User: The target is an IstB-like ATP-binding domain-containing protein from bacteria.

Target sequence: MSDTAQAAVIQEHCKELKLAAVVRDYPALCRQARDGGWAYEDLLRELLEAEVTNRRQSTARRLLREAHFPDVKTLEQIDWPALKGVSRPKILEL

Starting nanobody, numbered sequentially: QVQLQESGGGLVQPGGSLRLSCAASGTDVSLSYMGWYRQAPGKERELVASISRSGYKRYAESVEGRFTISRDNVKNTLYLQMNSLKPEDTAMYYCRDDYSASWGQGTQVTVSS

Computed backbone of the complex, before any changes:
Amino acid sequence: MSDTAQAAVIQEHCKELKLAAVVRDYPALCRQARDGGWAYEDLLRELLEAEVTNRRQSTARRLLREAHFPDVKTLEQIDWPALKGVSRPKILEL
Amino acid sequence: QVQLQESGGGLVQPGGSLRLSCAASGTDVSLSYMGWYRQAPGKERELVASISRSGYKRYAESVEGRFTISRDNVKNTLYLQMNSLKPEDTAMYYCRDDYSASWGQGTQVTVSS
């Protein structure tokens, strides 16, 4: 099976199974695994971790949006200049 | 465009320490798969340390326990702390962003008495 055909099958399976983070990250993770001489189980663990993390973050974002987070005005009283370098995903993980 | 700039290399005696930095632009180090590679004269480039998007760290056997990869998401910078340096650690060290497959220009580390 050609590399192009294999990539197409992987992408189609990830789409059907809703594995958005796996399809996003598998080329980078496979490169790290190849260059690092990983056991196959290490690569599998990393791919699953990417998907679990992605779903956890997506769920947090949806719940915050649906709750109409009422503390946004209260958060504006926090010293935001000290937090400007902080990633927005940390806030959304609430 | 992803740009990676390494710094912090130099000449150090055996047993010494150095901290390498890789300043990144065009990519977010907290959302990528990053690594440090090295290439000694006449040798193939080898992976030294990697950090996954989730923060999981891996090391070549030859450096485990002596080197530490880390990142500062505020400064968008990848680090390699190198302790207990040995002559065999002498190499050009490269930062890589595996997400974009981009390389830095490298920083020389020389361990010699």

Expert: None of these binders has been made or tested, so every structure and outcome is a prediction.

User: What does S50E/R96M do to the starting binder?

Expert: It brings a large predicted loss. Originally, the binder's S50 in CDR2 grazes target Q32 and W38, and its R96 in CDR3 lies near the like-charged target R31. Removing that repulsion sounds attractive, but the mutant cannot be placed reliably, and either mutation could be responsible.

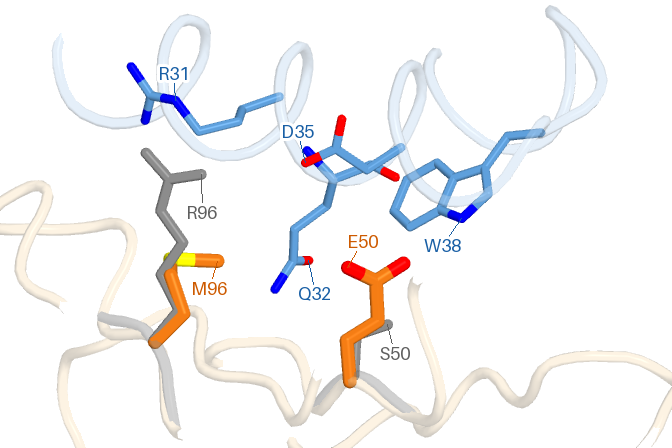
S50E/R96M overlaid on the earlier pose near target R31, Q32, D35 and W38, with old side chains gray, new ones orange and target residues blue. The close-ups each come from a single predicted structure, whose polar contacts are dashed; only those that persist from model to model count as bonds in the text.

User: What about S52R/R58Y, both in CDR2?

Expert: This mutant comes out far behind in the prediction, with no dependable binding geometry. In the starting binder, S52 hydrogen-bonds to target E46, while R58 lies against target W38 and forms a salt bridge with D42. Arginine could complement E46 in charge, but may be too long to replace serine.

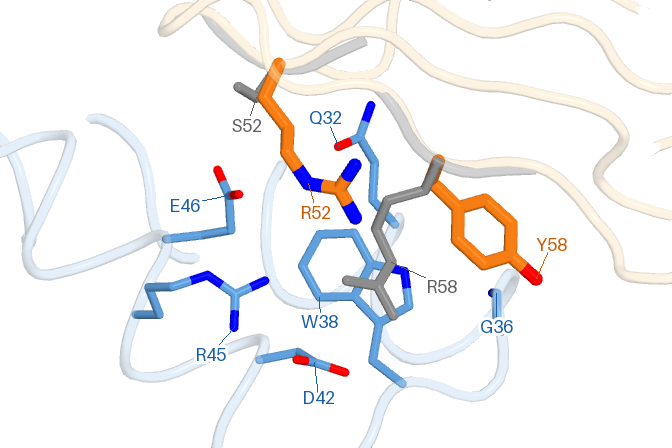
S52R/R58Y overlaid on the earlier pose near target W38, D42 and E46.

User: And Y33F/R53L?

Expert: The pair is predicted to be very damaging. The binder's Y33 in CDR1 rests against target D25, A28, L29 and Q32 and hydrogen-bonds to D25, which phenylalanine cannot do without a hydroxyl. Leucine removes a positive charge from CDR2 near target R24. The mutant's placement is too uncertain to separate these effects.

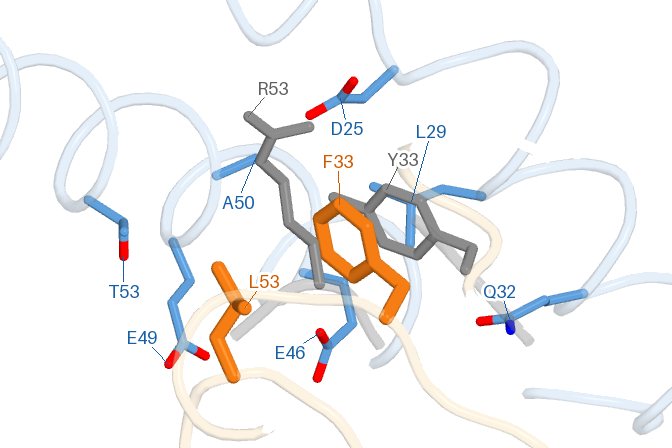
Y33F/R53L with target D25, L29, Q32 and E46.

User: How does Y99R/A101E in CDR3 fare?

Expert: It comes out ahead in the prediction and becomes the best design so far. The binder's Y99 leaned on target R24, whereas R99 only brushes A28. Binder position 101 had no stable contact, and its new glutamate just reaches target R31, an opposite charge.

These light contacts explain little, and the benefit may be indirect. The binder's R53 gains a salt bridge with target D25, its S54 a hydrogen bond to E46, and its Y56 a contact with W38, although its D98 loses a hydrogen bond to Q32.

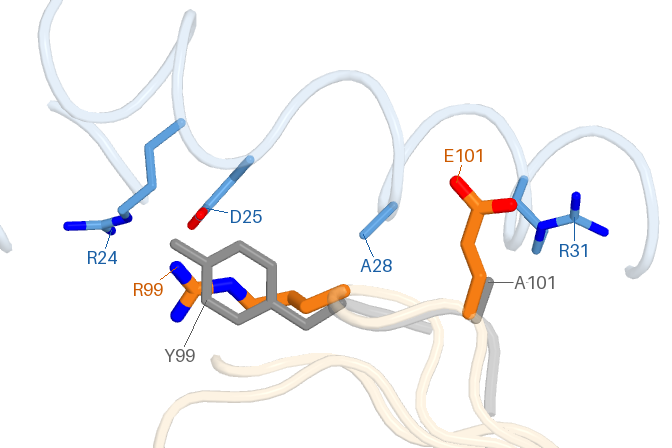
Y99R/A101E with target R24, D25, A28 and R31.

User: Building on that, what does S50Y/I51L do?

Expert: The predicted loss is large, and no convincing complex emerges. In CDR2, the binder's S50 lightly touches target Q32, and I51 hydrogen-bonds to it through the backbone. Leucine has the same backbone groups, but its shape, or the bulky tyrosine next door, might displace them.

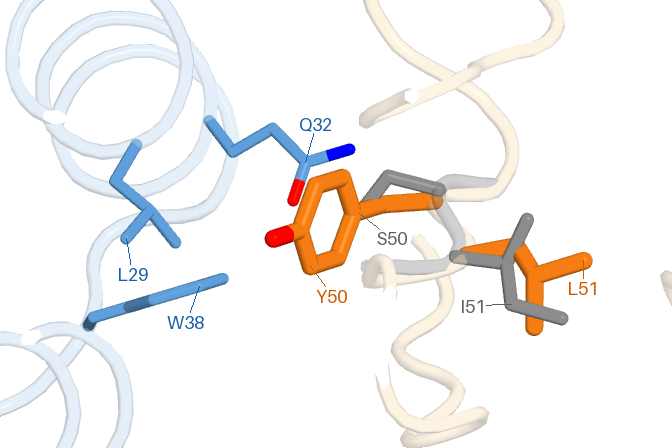
S50Y/I51L overlaid on the earlier pose near target L29, Q32 and W38.

User: What happens with S52D/Y56F?

Expert: It falls far behind the best design so far in the prediction, without a reliable placement. Aspartate puts a negative charge where the binder's S52 hydrogen-bonds to target E46, which plausibly causes repulsion. The binder's Y56, also in CDR2, lies against target W38, D42 and E46, and phenylalanine lacks the hydroxyl for its hydrogen bond to D42.

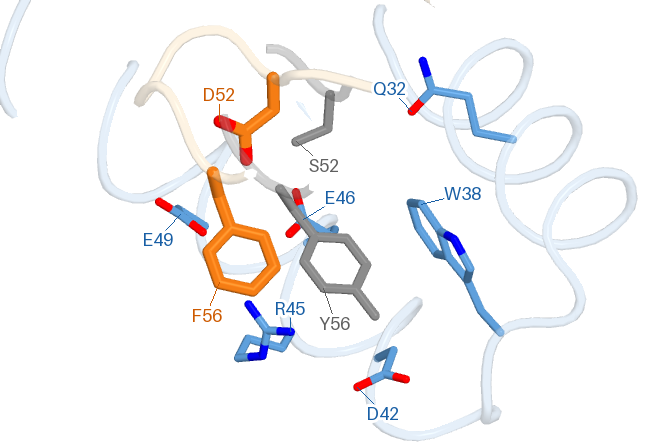
S52D/Y56F with target W38, D42 and E46.

User: And Y33F/R99Q?

Expert: This is predicted to be strongly harmful. The binder's F33 keeps the tyrosine's contacts with target D25, A28, L29 and Q32 but loses the hydrogen bond to D25. Its Q99 skims target R24, A28 and R31, where R99 skimmed only A28.

Elsewhere, the binder's R96 gains a salt bridge with target D35, while its Y56 and R58 lose hydrogen bonds to D42 and the G36 backbone. Both Y33F mutants suggest that the hydroxyl matters, though neither isolates it.

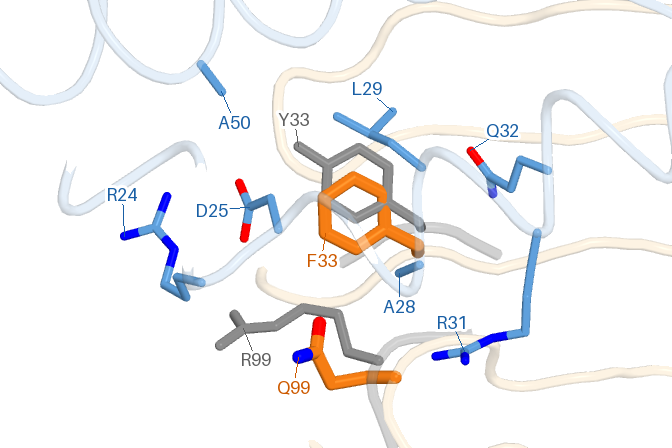
Y33F/R99Q with target D25, A28, L29 and Q32.

User: What about Y33R/Y56F?

Expert: The prediction shows a heavy loss and leaves the binding geometry unresolved. Arginine at binder position 33 could in principle pair with target D25, but it gives up the ring lying against A28 and L29. The binder's Y56 simultaneously loses its means of hydrogen bonding to target D42.

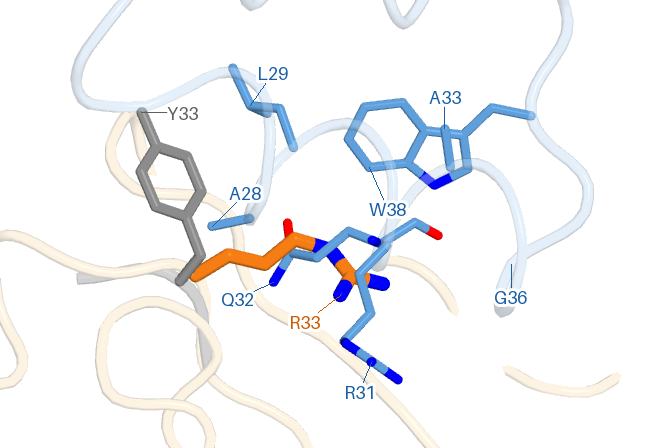
Y33R overlaid on the earlier pose near target A28, L29 and Q32.

User: How does S50D/R99Y turn out?

Expert: It comes out far behind, with no trustworthy predicted complex. The binder's S50 and R99 only graze target Q32 and A28, respectively. Since the starting binder accommodates Y99, the aspartate is the likelier problem, perhaps because a charge fits poorly beside target Q32.

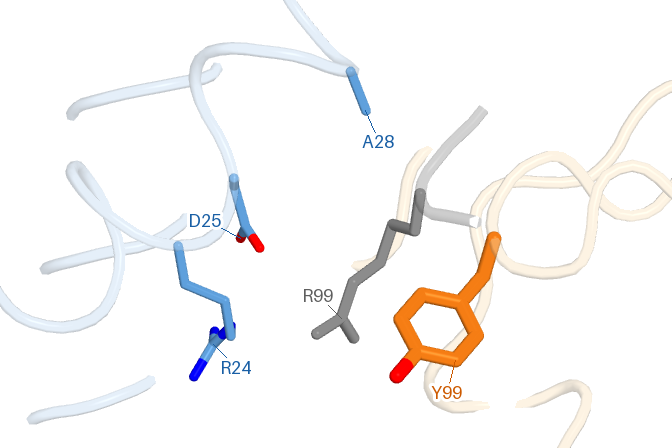
R99Y with target R24, D25 and A28.

User: What does R58G/D98G do?

Expert: It is predicted to be highly damaging, and the binder finds no clear position. Its R58 had contacted target W38, hydrogen-bonded to the G36 backbone and paired with D42. Its D98, in CDR3, had touched target A28 and formed a salt bridge with R31. Glycine removes both side chains and may also loosen the loops.

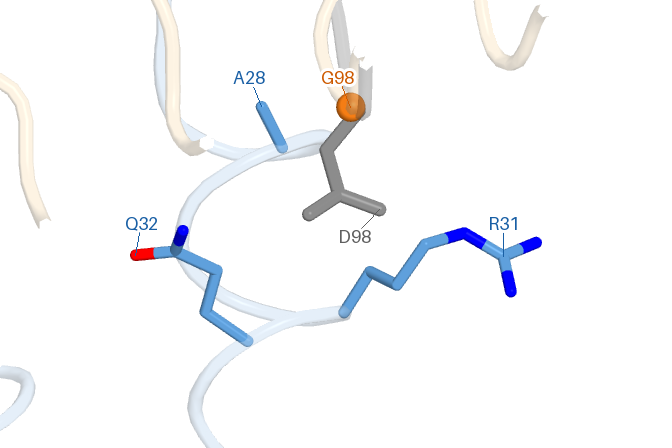
D98G overlaid on the earlier pose near target A28, R31 and Q32.

User: And S54L/Y56W in CDR2?

Expert: That is a predicted loss, though a less severe one. The binder's S54 hydrogen-bonded to target E46, while L54 rests against E49 and T53. Its W56 keeps contact with target E46 and hydrogen-bonds to E49, but leaves W38 and D42.

The binder's S52 also loses its hydrogen bond to target E46, although its R58 gains a salt bridge there. The larger residues appear to shift the loop's contacts along the target helix, at the expense of the serine bonds.

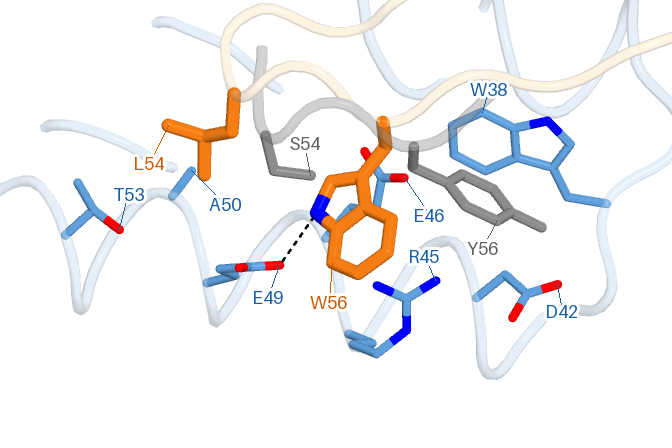
S54L/Y56W with target W38, D42, E46, E49 and T53.

User: What about D98G alone?

Expert: On its own it gives a large predicted loss, again with no reliable placement, so it needs no help from R58G to do harm. The binder's aspartate may matter through its contact with target A28, its attraction to R31, or by keeping CDR3 less flexible than glycine would.

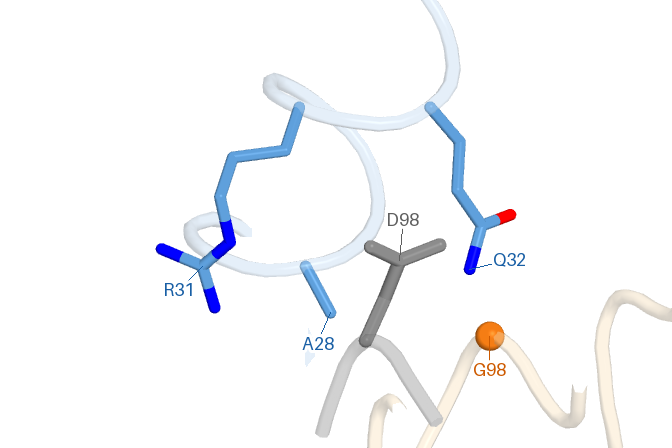
D98G with target A28, R31 and Q32.

User: How does S52T/R99P fare?

Expert: The pair is predicted to be advantageous, and it is carried forward as the best design so far. The binder's T52 keeps the hydrogen bond to target E46 and now also fits against W38 and E46, plausibly thanks to its extra methyl group. Its P99 settles against target A28, which arginine only brushed, and may stiffen CDR3.

The binder's D98 regains its hydrogen bond to target Q32, while R53 loses its salt bridge with target D25 and Y56 its hydrogen bond to target D42. Closer nonpolar contact may outweigh those losses, but neither mutation can be credited alone.

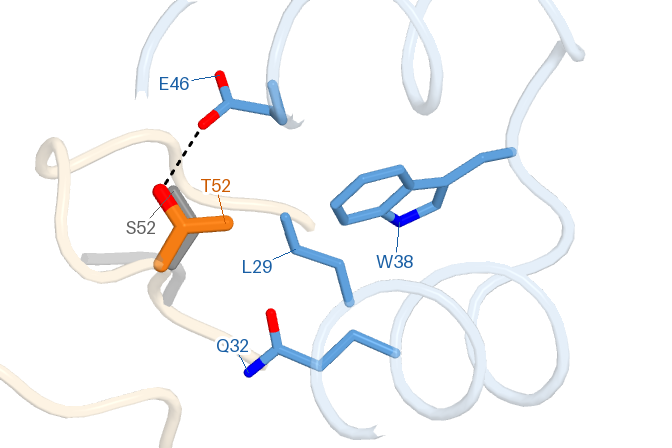
S52T with target L29, Q32, W38 and E46.

User: From there, what does Y33K/Y56N do?

Expert: The prediction puts it far behind, without a credible complex. The binder loses the Y33 ring against target D25, A28, L29 and Q32, and the Y56 ring against W38, R45 and E46. Lysine and asparagine can form hydrogen bonds, but probably cannot replace those broad surfaces.

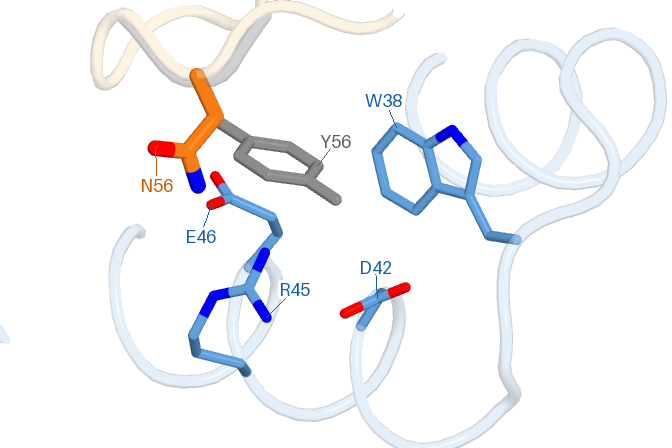
Y56N overlaid on the earlier pose near target W38, D42, R45 and E46.

User: And R58K?

Expert: This single mutation is predicted to be helpful, giving a new best design so far. The binder's R58 touched target W38, hydrogen-bonded to the G36 backbone and formed a salt bridge with D42. K58 simply lies against G36 and W38. Those polar bonds therefore seem dispensable. The slimmer lysine may fit this target loop better, though the contacts do not fully explain the gain.

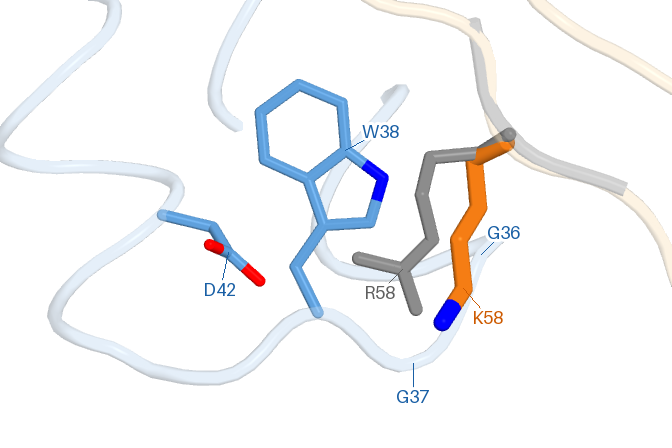
R58K with target G36, G37, W38 and D42.

User: What happens with R96P?

Expert: It is predicted to be very harmful. The binder's R96 sat near the like-charged target R31, and P96 makes no lasting contact. The binder's D98 and P99 both lose their contact with target A28, although its Y56 regains a hydrogen bond to D42. Together with the earlier R96M mutant, this suggests that arginine may support the shape of CDR3 despite the nearby charge.

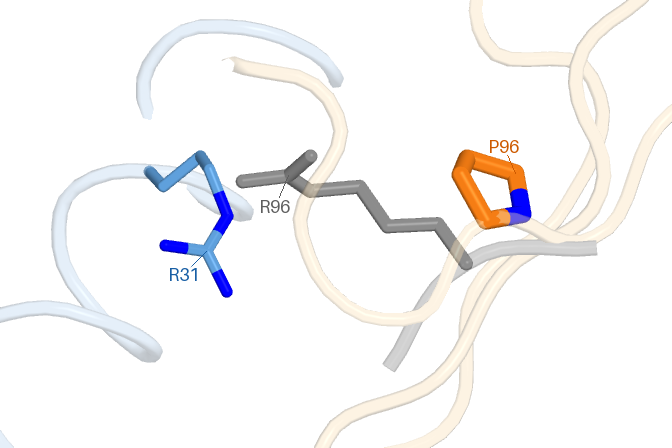
R96P with target R31.

User: What about R53Y/Y56V?

Expert: The outcome is a large predicted loss, with the binder's position uncertain. Tyrosine at binder position 53 removes a positive charge near target R24, but valine at 56 may be too short to span target W38 and E46 as the ring did. Either could contribute.

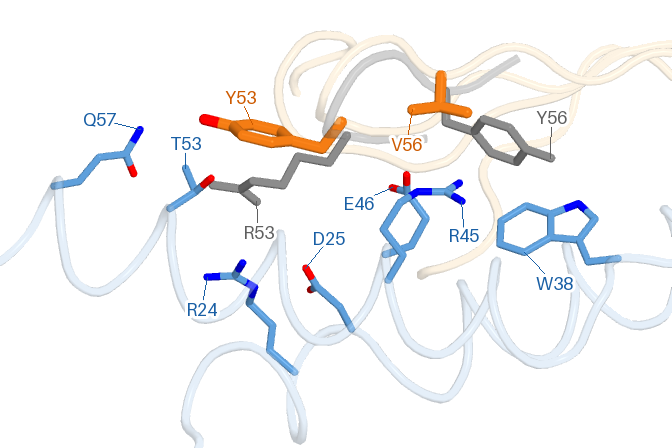
R53Y/Y56V overlaid on the earlier pose near target R24, D25, W38 and E46.

User: Which design is best overall?

Expert: The one carrying S52T/R58K/Y99P/A101E, which comes out far ahead of the start and has a confidently predicted interface.

Its sequence is: QVQLQESGGGLVQPGGSLRLSCAASGTDVSLSYMGWYRQAPGKERELVASITRSGYKKYAESVEGRFTISRDNVKNTLYLQMNSLKPEDTAMYYCRDDPSESWGQGTQVTVSS

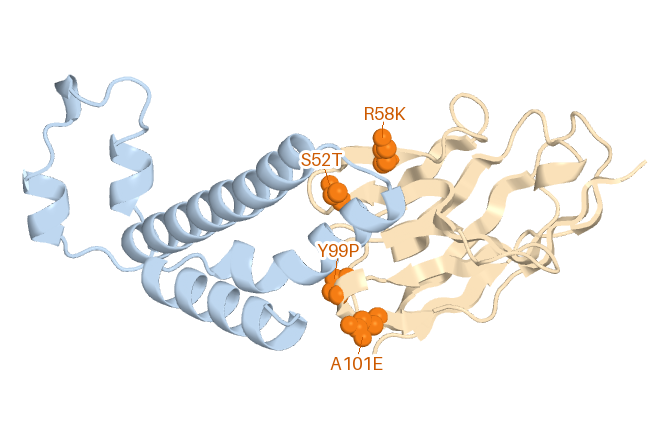
The whole final complex, with the target pale blue, the binder pale orange and side chains that differ from the start as orange spheres.

User: What does this target want from a binder?

Expert: The predictions favor tyrosine at binder position 33, covering target A28, L29 and Q32 and hydrogen bonding to D25. Target Q32 also bonds to the binder's backbone at M34 and I51. Framework Y37 and L47, never varied, meet target D35.

Around target W38 and E46, they favor small hydroxyl-bearing residues, T52 and S54, for hydrogen bonds to E46, the Y56 ring against both, and K58 against G36 and W38. In the binder's CDR3, they favor keeping R96 and D98, with D98 and a compact P99 against target A28. E101 comes along without proof of its own benefit.

They disfavor G98 and P96, each harmful alone in the prediction. On evidence from paired mutations only, they also disfavor bulk or charge at binder positions 50 and 52, and replacing Y33, R53 or Y56. Close fit seems to count for more here than adding salt bridges or removing every like-charge pair.